The target is EII11_07060, a UPF0102 family protein from Actinomycetes. Its binding site is a largely hydrophobic surface where one helix lies beside a second, short helix, an adjoining loop and some strands, with charged residues along the border.

Target sequence: MNIEHVRTQQANSDNVSAASAGSSHKTRLGAIGEAIAVDLLSTQGLHILEQNWRDGRRGELDIIAADPAAGCYVVVEVRTRIGNSHGSAFASIDARKYARLRRLAAAWLATQEHKRHVRIDVIALTLPESMRELISAGEMACDLVSSQASIHWEKAVAA

Starting minibinder, 71 residues: QDEEEEEEEAAYQRQRRAYRRYLVREFGISAAEFERMVDEVLRGPGALSGAEKKLRLEALLILLIILRSQQ

Predicted structure:
Amino acid sequence: MNIEHVRTQQANSDNVSAASAGSSHKTRLGAIGEAIAVDLLSTQGLHILEQNWRDGRRGELDIIAADPAAGCYVVVEVRTRIGNSHGSAFASIDARKYARLRRLAAAWLATQEHKRHVRIDVIALTLPESMRELISAGEMACDLVSSQASIHWEKAVAA
Amino acid sequence: QDEEEEEEEAAYQRQRRAYRRYLVREFGISAAEFERMVDEVLRGPGALSGAEKKLRLEALLILLIILRSQQ
């Protein structure tokens, strides 16, 4: 799996466009974050239906799940960072991103035989700085220590 | 190809055993609880390769560490 934002140094602004043109590529950090989100959702009783679902060139949804307790589908946007470079705004989505997620969710729903309400959630992960090297190498030490790691799960967001 | 898949699966099984020992020792969970959590996170669409299973297992460990630190 290719890493689309390997800015080990300085990710340039065009990496995303090149990755989206050829195939679905994901940074190692993004892959770890998405896996953590999938695990969280699964342990909370949601059933994962899709990961990295694409609507042609229009965009991609990170995770699509069924929430049987709520009786709905859930589109989950996953955000992952190392360290705390941006405070409280990290977990929010702006109106333009929200509208795009709604459009993609509607496109996915159109492919489903059973129509149900689709909820949009955000899972924001902050990983400790000490994990930067481990994530890059693809191996994790069992003695991981962190006081700054966090998960923020915002359900049913609205722009 | 088949040889690479067997190697990936073996690596996953080694990692699974190591993480099981770590979580039982450091988090005080039972072996049965560990197995239930792993089954839960590996449940999903399609078959997972050994490499994908390793990623999910690594993510589970990170998740548990984060959740404990937030208590």
């Amino acid at each position: 799996m290719n890493i689309e934002h390997v800015r080990t140094q300085q990710a340039n602004s065009d990496n995303v466009s090149a990755a989206s043109a050829g195939s679905s590529h994901k940074t190692r950090l993004g892959a770890i974050g998405e896996a953590i989100a999938v695990d969280l959702l699964s342990t909370q009783g949601l059933h994962i239906l899709e990961q990295n679902w694409r609507d042609g060139r229009r965009g991609e949804l990170d995770i699509i799940a069924a929430d049987p307790a709520a009786g709905c589908y859930v589109v989950v946007e996953v955000r992952t960072r190392i360290g705390n470079s941006h405070g409280s705004a990290f977990a929010s989505i702006d109106a333009r991103k929200y509208a795009r997620l709604r459009r993609l969710a509607a496109a996915w729903l159109a492919t489903q035989e059973h129509k149900r309400h689709v909820r949009i959630d955000v899972i924001a992960l902050t990983l400790p700085e000490s994990m930067r090297e481990l994530i890059s190498a693809g191996e994790m030490a069992c003695d991981l220590v962190s006081s700054q790691a966090s998960i923020h799960w915002e359900k049913a967001v609205a722009a | 190809q088949d040889e690479e898949e067997e190697e990936e699966e073996a690596a996953y099984q080694r990692q699974r055993r190591a993480y099981r020992r770590y979580l039982v020792r450091e988090f005080g969970i039972s072996a049965a609880e560990f197995e239930r959590m792993v089954d839960e996170v590996l449940r999903g669409p399609g078959a997972l390769s050994g490499a994908e299973k390793k990623l999910r297992l690594e993510a589970l460990l990170i998740l548990l560490i984060i959740l404990r630190s937030q208590q």

Nothing here has been tested at the bench; all structures and effects on binding are a model's predictions.

The starting binder makes most of its contacts through helix 3, where L55, A59, I62, L63 and I66 form a nonpolar stripe running from target I32 and A35, across I36, to the target strand at I151. Binder helix 1 touches the target loop at C142, and helix 2 meets target D39. Each design makes one substitution in the parent sequence, meaning the best sequence so far, and is judged against it.

## Design 1: I62L

Binder I62 sits midway along helix 3, against target I36, M131 and M140. Replacing it with leucine is predicted to destabilize the complex, and the parent sequence stays. Leucine keeps those neighbors and adds target L144, but binder Y22 loses its hydrogen bond to the backbone of target C142. Moving the side chain's branch point may disturb the fit nearby, even though its size is the same.

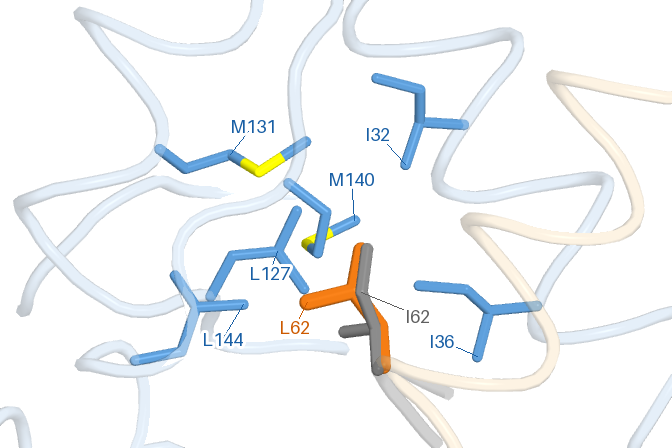
I62L among target I36, M131, M140 and L144, with the old side chain gray, the new one orange and target residues blue. Throughout, dashed lines are the polar contacts of just the one model drawn; some don't hold up in repeat predictions, and the text doesn't count them.

## Design 2: E58Q

Binder E58, on helix 3, rests against target M140, and glutamine keeps its shape while removing its charge. Predicted binding is sharply reduced, so E58 stays. The variant cannot be placed on the target with confidence, and the old contact does not explain so large a loss.

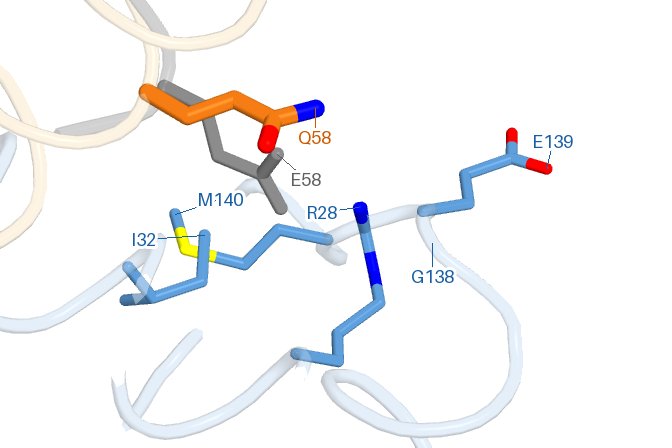
E58Q laid onto the parent's pose, near target R28, I32 and M140.

## Design 3: Y22E

On binder helix 1, Y22 lies against target C142 and hydrogen bonds to its backbone. Glutamate here is expected to hurt badly and is not kept. No reliable pose emerges. A short, charged side chain probably cannot replace either the ring's packing or the hydroxyl's ability to donate a hydrogen bond.

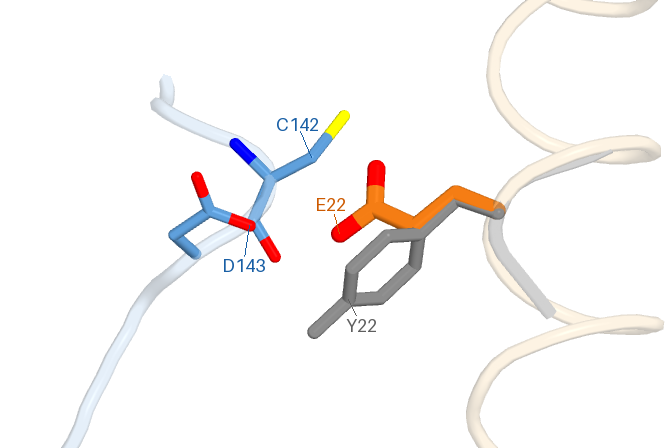
Y22E overlaid on the parent's pose, beside target C142 and D143.

## Design 4: I62R

Arginine now replaces binder I62, the helix 3 residue nestled among target I36, M131 and M140. This is predicted to destabilize the complex severely, and isoleucine remains. The binder's placement becomes uncertain, plausibly because a charge buried among nonpolar side chains gives up water without gaining a partner.

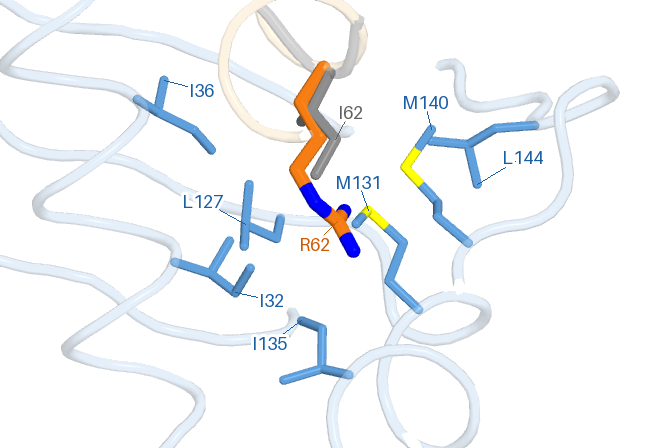
I62R laid onto the parent's pose, among target I36, M131, I135 and M140.

## Design 5: G44R

Binder G44 lies in the loop between helices 2 and 3 and has no lasting contact with the target. With arginine, predicted binding is improved, and G44R becomes the parent sequence. R44 leans on target V38 and forms a salt bridge, a pairing of opposite charges, with target D39.

The binder also shifts. Its Y19 and Y22 leave target C142, Y22 meets target L144, and I62 reaches target L134. The salt bridge is a likely source of the gain, although the rearrangement may contribute.

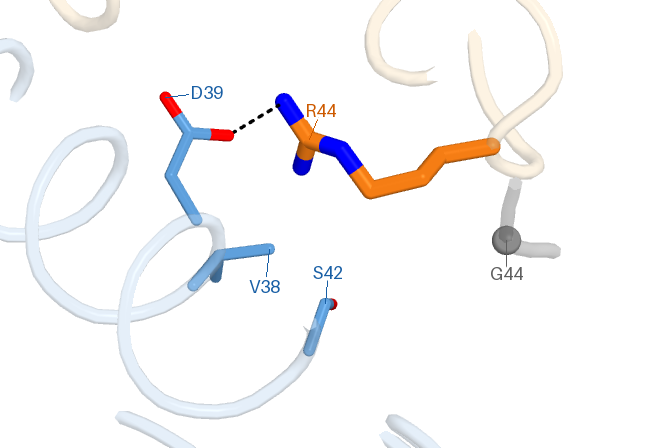
G44R with target V38, D39 and S42.

## Design 6: E58Q

In the current parent sequence, binder E58 forms a salt bridge with target R28. Changing it to glutamine is expected to help, making G44R/E58Q the parent sequence. Q58 hydrogen bonds to target R28 and touches target G138, while binder Y22 lets go of target L144.

A neutral amide may be easier to shelter at the interface while still engaging the arginine. The same substitution fares very poorly in design 2, so its effect depends on G44R, perhaps through the shifted pose.

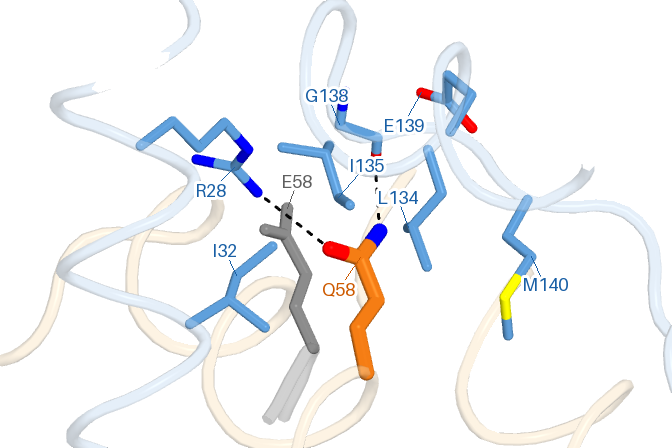
E58Q with target R28, I32, G138 and M140.

## Design 7: V41K

Binder V41, on helix 2, only grazes target D39. Lysine in its place is predicted to destabilize the complex and is dropped. K41 does lie against target D39 and form a salt bridge with it. Immobilizing a flexible, well-hydrated side chain may cost more than this pairing returns.

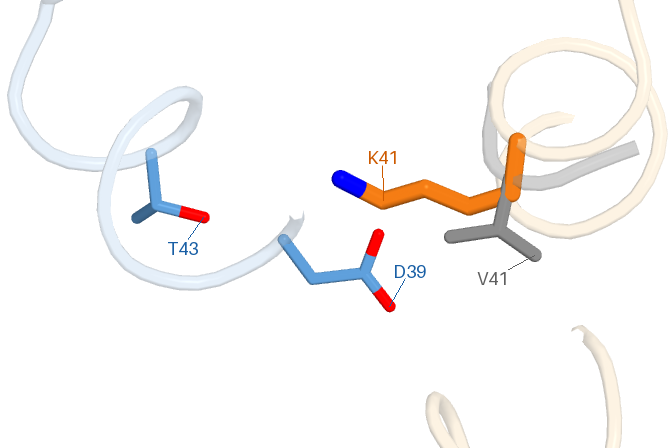
V41K beside target D39 and T43.

## Design 8: I66M

Toward the end of helix 3, binder I66 sits against target A149, S150 and I151. Methionine greatly reduces predicted binding, so I66 is retained. M66 keeps these partners and extends to target L125 and L127. The contacts alone do not explain the loss, though a compact, branched side chain may fit this surface with less strain than a long, flexible one.

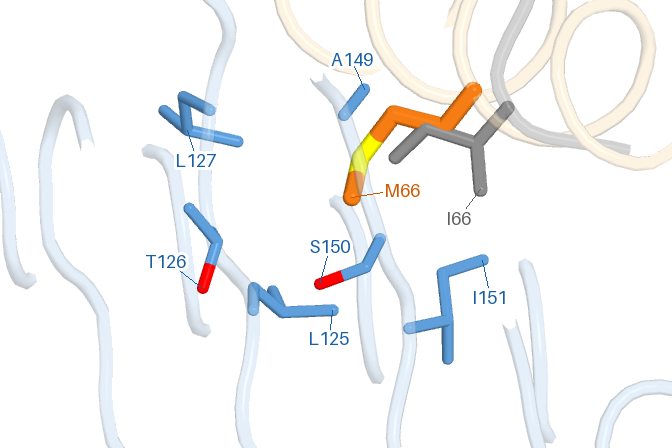
I66M with target L125, L127, A149, S150 and I151.

## Design 9: L55I

Binder L55, early in helix 3, covers target A31 and I32. With isoleucine, predicted binding is essentially unchanged, and the parent sequence keeps leucine. I55 touches the same residues, while binder Y22 and Q58 gain hydrogen bonds to the backbones of target V145 and L134, respectively, without evident benefit. This patch seems to accept either branched hydrophobic side chain.

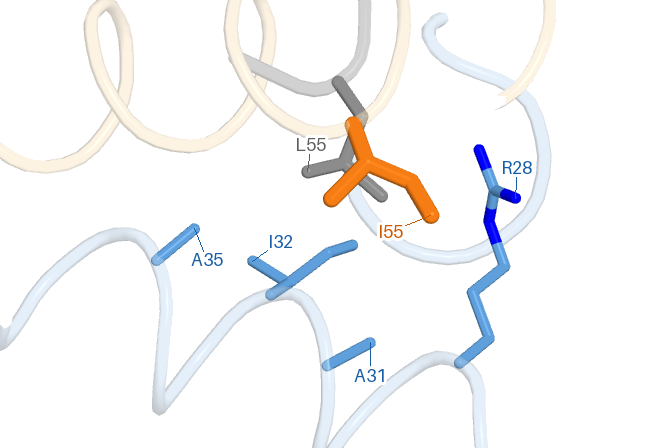
L55I with target R28, A31, I32 and A35.

## Design 10: Q15R

On helix 1, binder Q15 just brushes target E139 and M140. Arginine is expected to hurt considerably, and the substitution is discarded. There is no dependable pose to reveal why. An acidic target residue nearby is evidently not enough reason to add a positive charge.

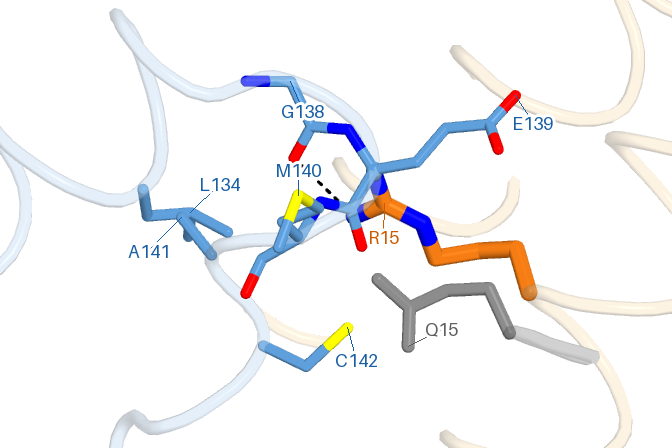
Q15R near target G138, E139 and M140.

## Design 11: L55D

Aspartate replaces binder L55 over target A31 and I32. Predicted binding falls steeply, leaving the parent sequence as it is. The model finds no convincing placement for this variant. Since isoleucine is tolerated here, the likely problem is trading nonpolar cover for a charge on a hydrophobic patch.

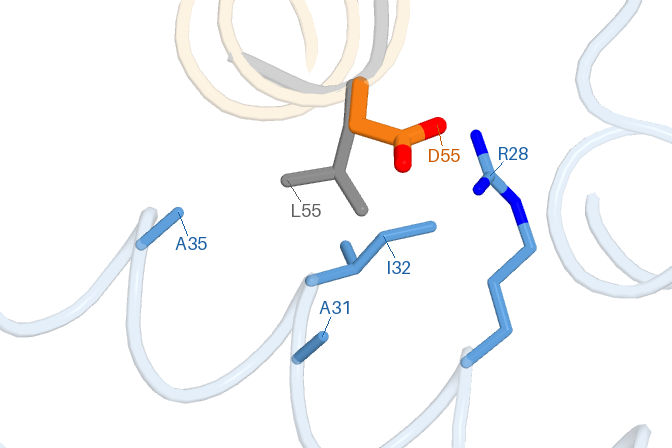
L55D overlaid on the parent's pose, near target R28, A31 and I32.

## Design 12: A59N

The methyl group of binder A59, on helix 3, meets target A35 and I36. Asparagine is predicted to destabilize the complex strongly and is not carried forward. Its pose is unresolved, but the two helices probably approach too closely to admit a larger, polar group.

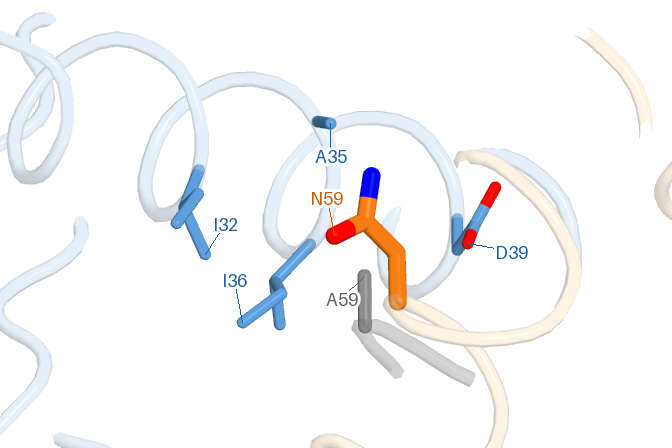
A59N with target I32, A35, I36 and D39.

## Design 13: A59V

Valine offers a nonpolar replacement for binder A59 against target A35 and I36. It is expected to hurt greatly, and alanine stays. The binder moves, and V59 touches only target A35. Binder L55 loses target A31 and I32, and binder L63 loses target L40.

New contacts form, from binder Y22 to target L144 and from binder Q58 to the backbones of target L134 and I135, but do not compensate. Together with A59N, this suggests that extra bulk pries the helices apart regardless of polarity.

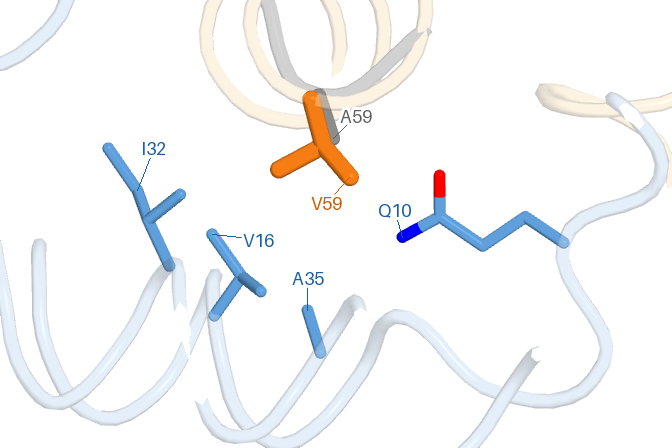
A59V with the old binder laid onto the new pose, near target I32 and A35.

## Design 14: E40R

Binder E40, on helix 2, makes no consistent target contact, and arginine reverses its charge. The substitution is predicted to stabilize the complex, so E40R/G44R/E58Q becomes the parent sequence. R40 forms a salt bridge with target D39, and binder V41 settles against that same aspartate. The gain plausibly comes from both adding an attraction and removing a like charge from its vicinity.

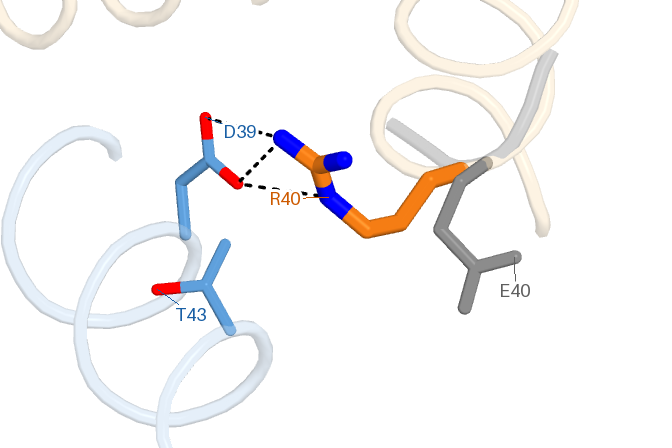
E40R beside target D39 and T43.

## Design 15: E7A

Binder E7 lies early in helix 1, with no stable partner on the target. Alanine is expected to make no real difference and is not adopted. A7 makes no regular contact either, as befits a position away from the interface.

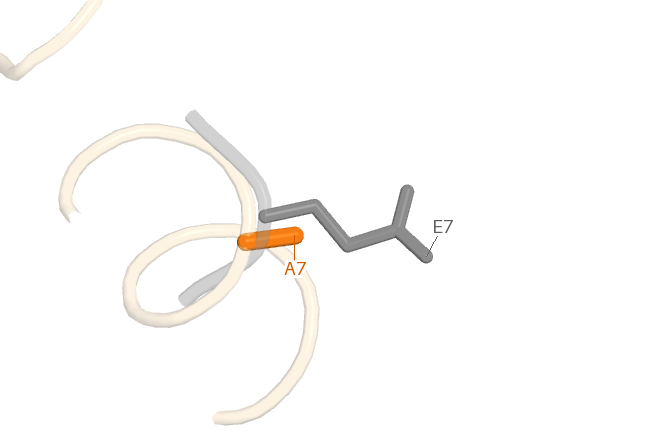
E7A, with no target residue close enough to draw.

## Design 16: V41H

Histidine replaces binder V41, which now rests on target D39. Predicted binding is reduced, and valine is kept. H41 touches target D39 and hydrogen bonds to it, but binder R40 loses its salt bridge there. Competition for the aspartate may contribute. Since V41K also loses ground before R40 is present, the position may simply prefer a small nonpolar residue.

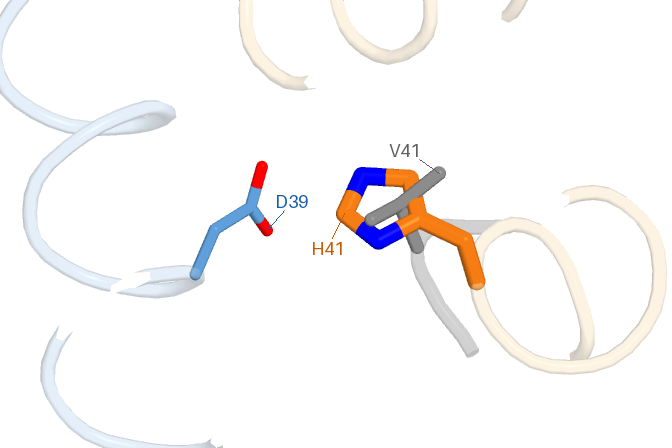
V41H beside target D39.

## Design 17: Y22R

In this parent sequence, binder Y22 lies against target M140. Arginine is predicted to destabilize the complex, so tyrosine remains. R22 still touches target M140 and hydrogen bonds to the backbones of target M140 and C142, yet the salt bridge from binder R40 to target D39 disappears. An aromatic ring may seat helix 1 on this loop better than either charged replacement does.

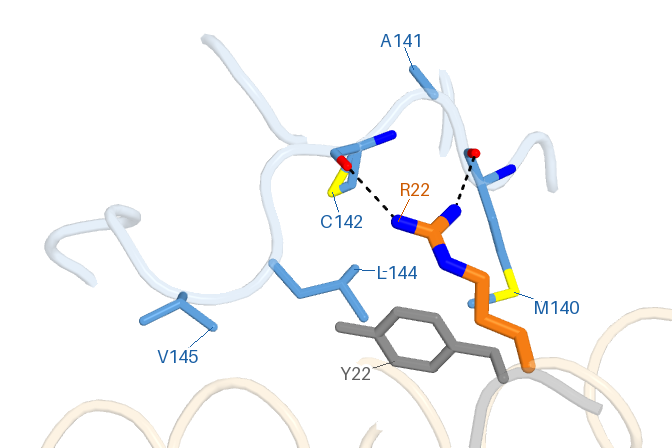
Y22R with target M140, C142, L144 and V145.

## What this target wants

The best design overall is E40R/G44R/E58Q, with a confidently modelled interface and predicted binding greatly improved over the start.

Final sequence: QDEEEEEEEAAYQRQRRAYRRYLVREFGISAAEFERMVDRVLRRPGALSGAEKKLRLQALLILLIILRSQQ

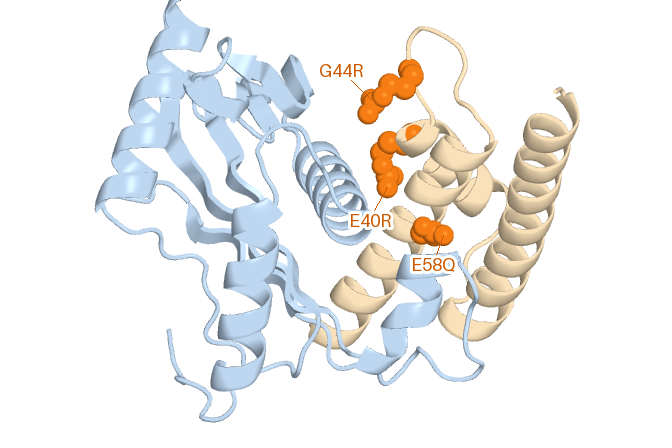
The whole final complex, with the target pale blue, the binder pale orange and the side chains of E40R/G44R/E58Q as orange spheres.

The predictions favor a closely fitted hydrophobic face on binder helix 3. Position 55 takes leucine or isoleucine over target A31 and I32, while position 59 does best as alanine against target A35 and I36. Isoleucine is preferred at 62, against target I36, M131 and L134, and at 66, against target A149 through I151. Binder L61, L63 and I65 complete this face, though alternatives there are untested.

Around that core, the predictions favor arginines at binder 40 and 44. In the final model, R40 pairs with target D39, while R44 now hydrogen bonds to target Q51, and valine remains the choice at binder 41. Glutamine at binder 58 suits target R28, but only once R44 is present. On helix 1, binder Y19 and Y22 cover target M140, and tyrosine is the best residue tried at 22.

They disfavor charge within the hydrophobic face, added bulk at binder 59, methionine at 66, larger polar residues at 41, charged residues at 22 and arginine at 15. Extra contacts often accompany reduced predicted binding, so the favored approach is to preserve the fit of helix 3 and judge each new polar interaction by what it does to the rest of the interface.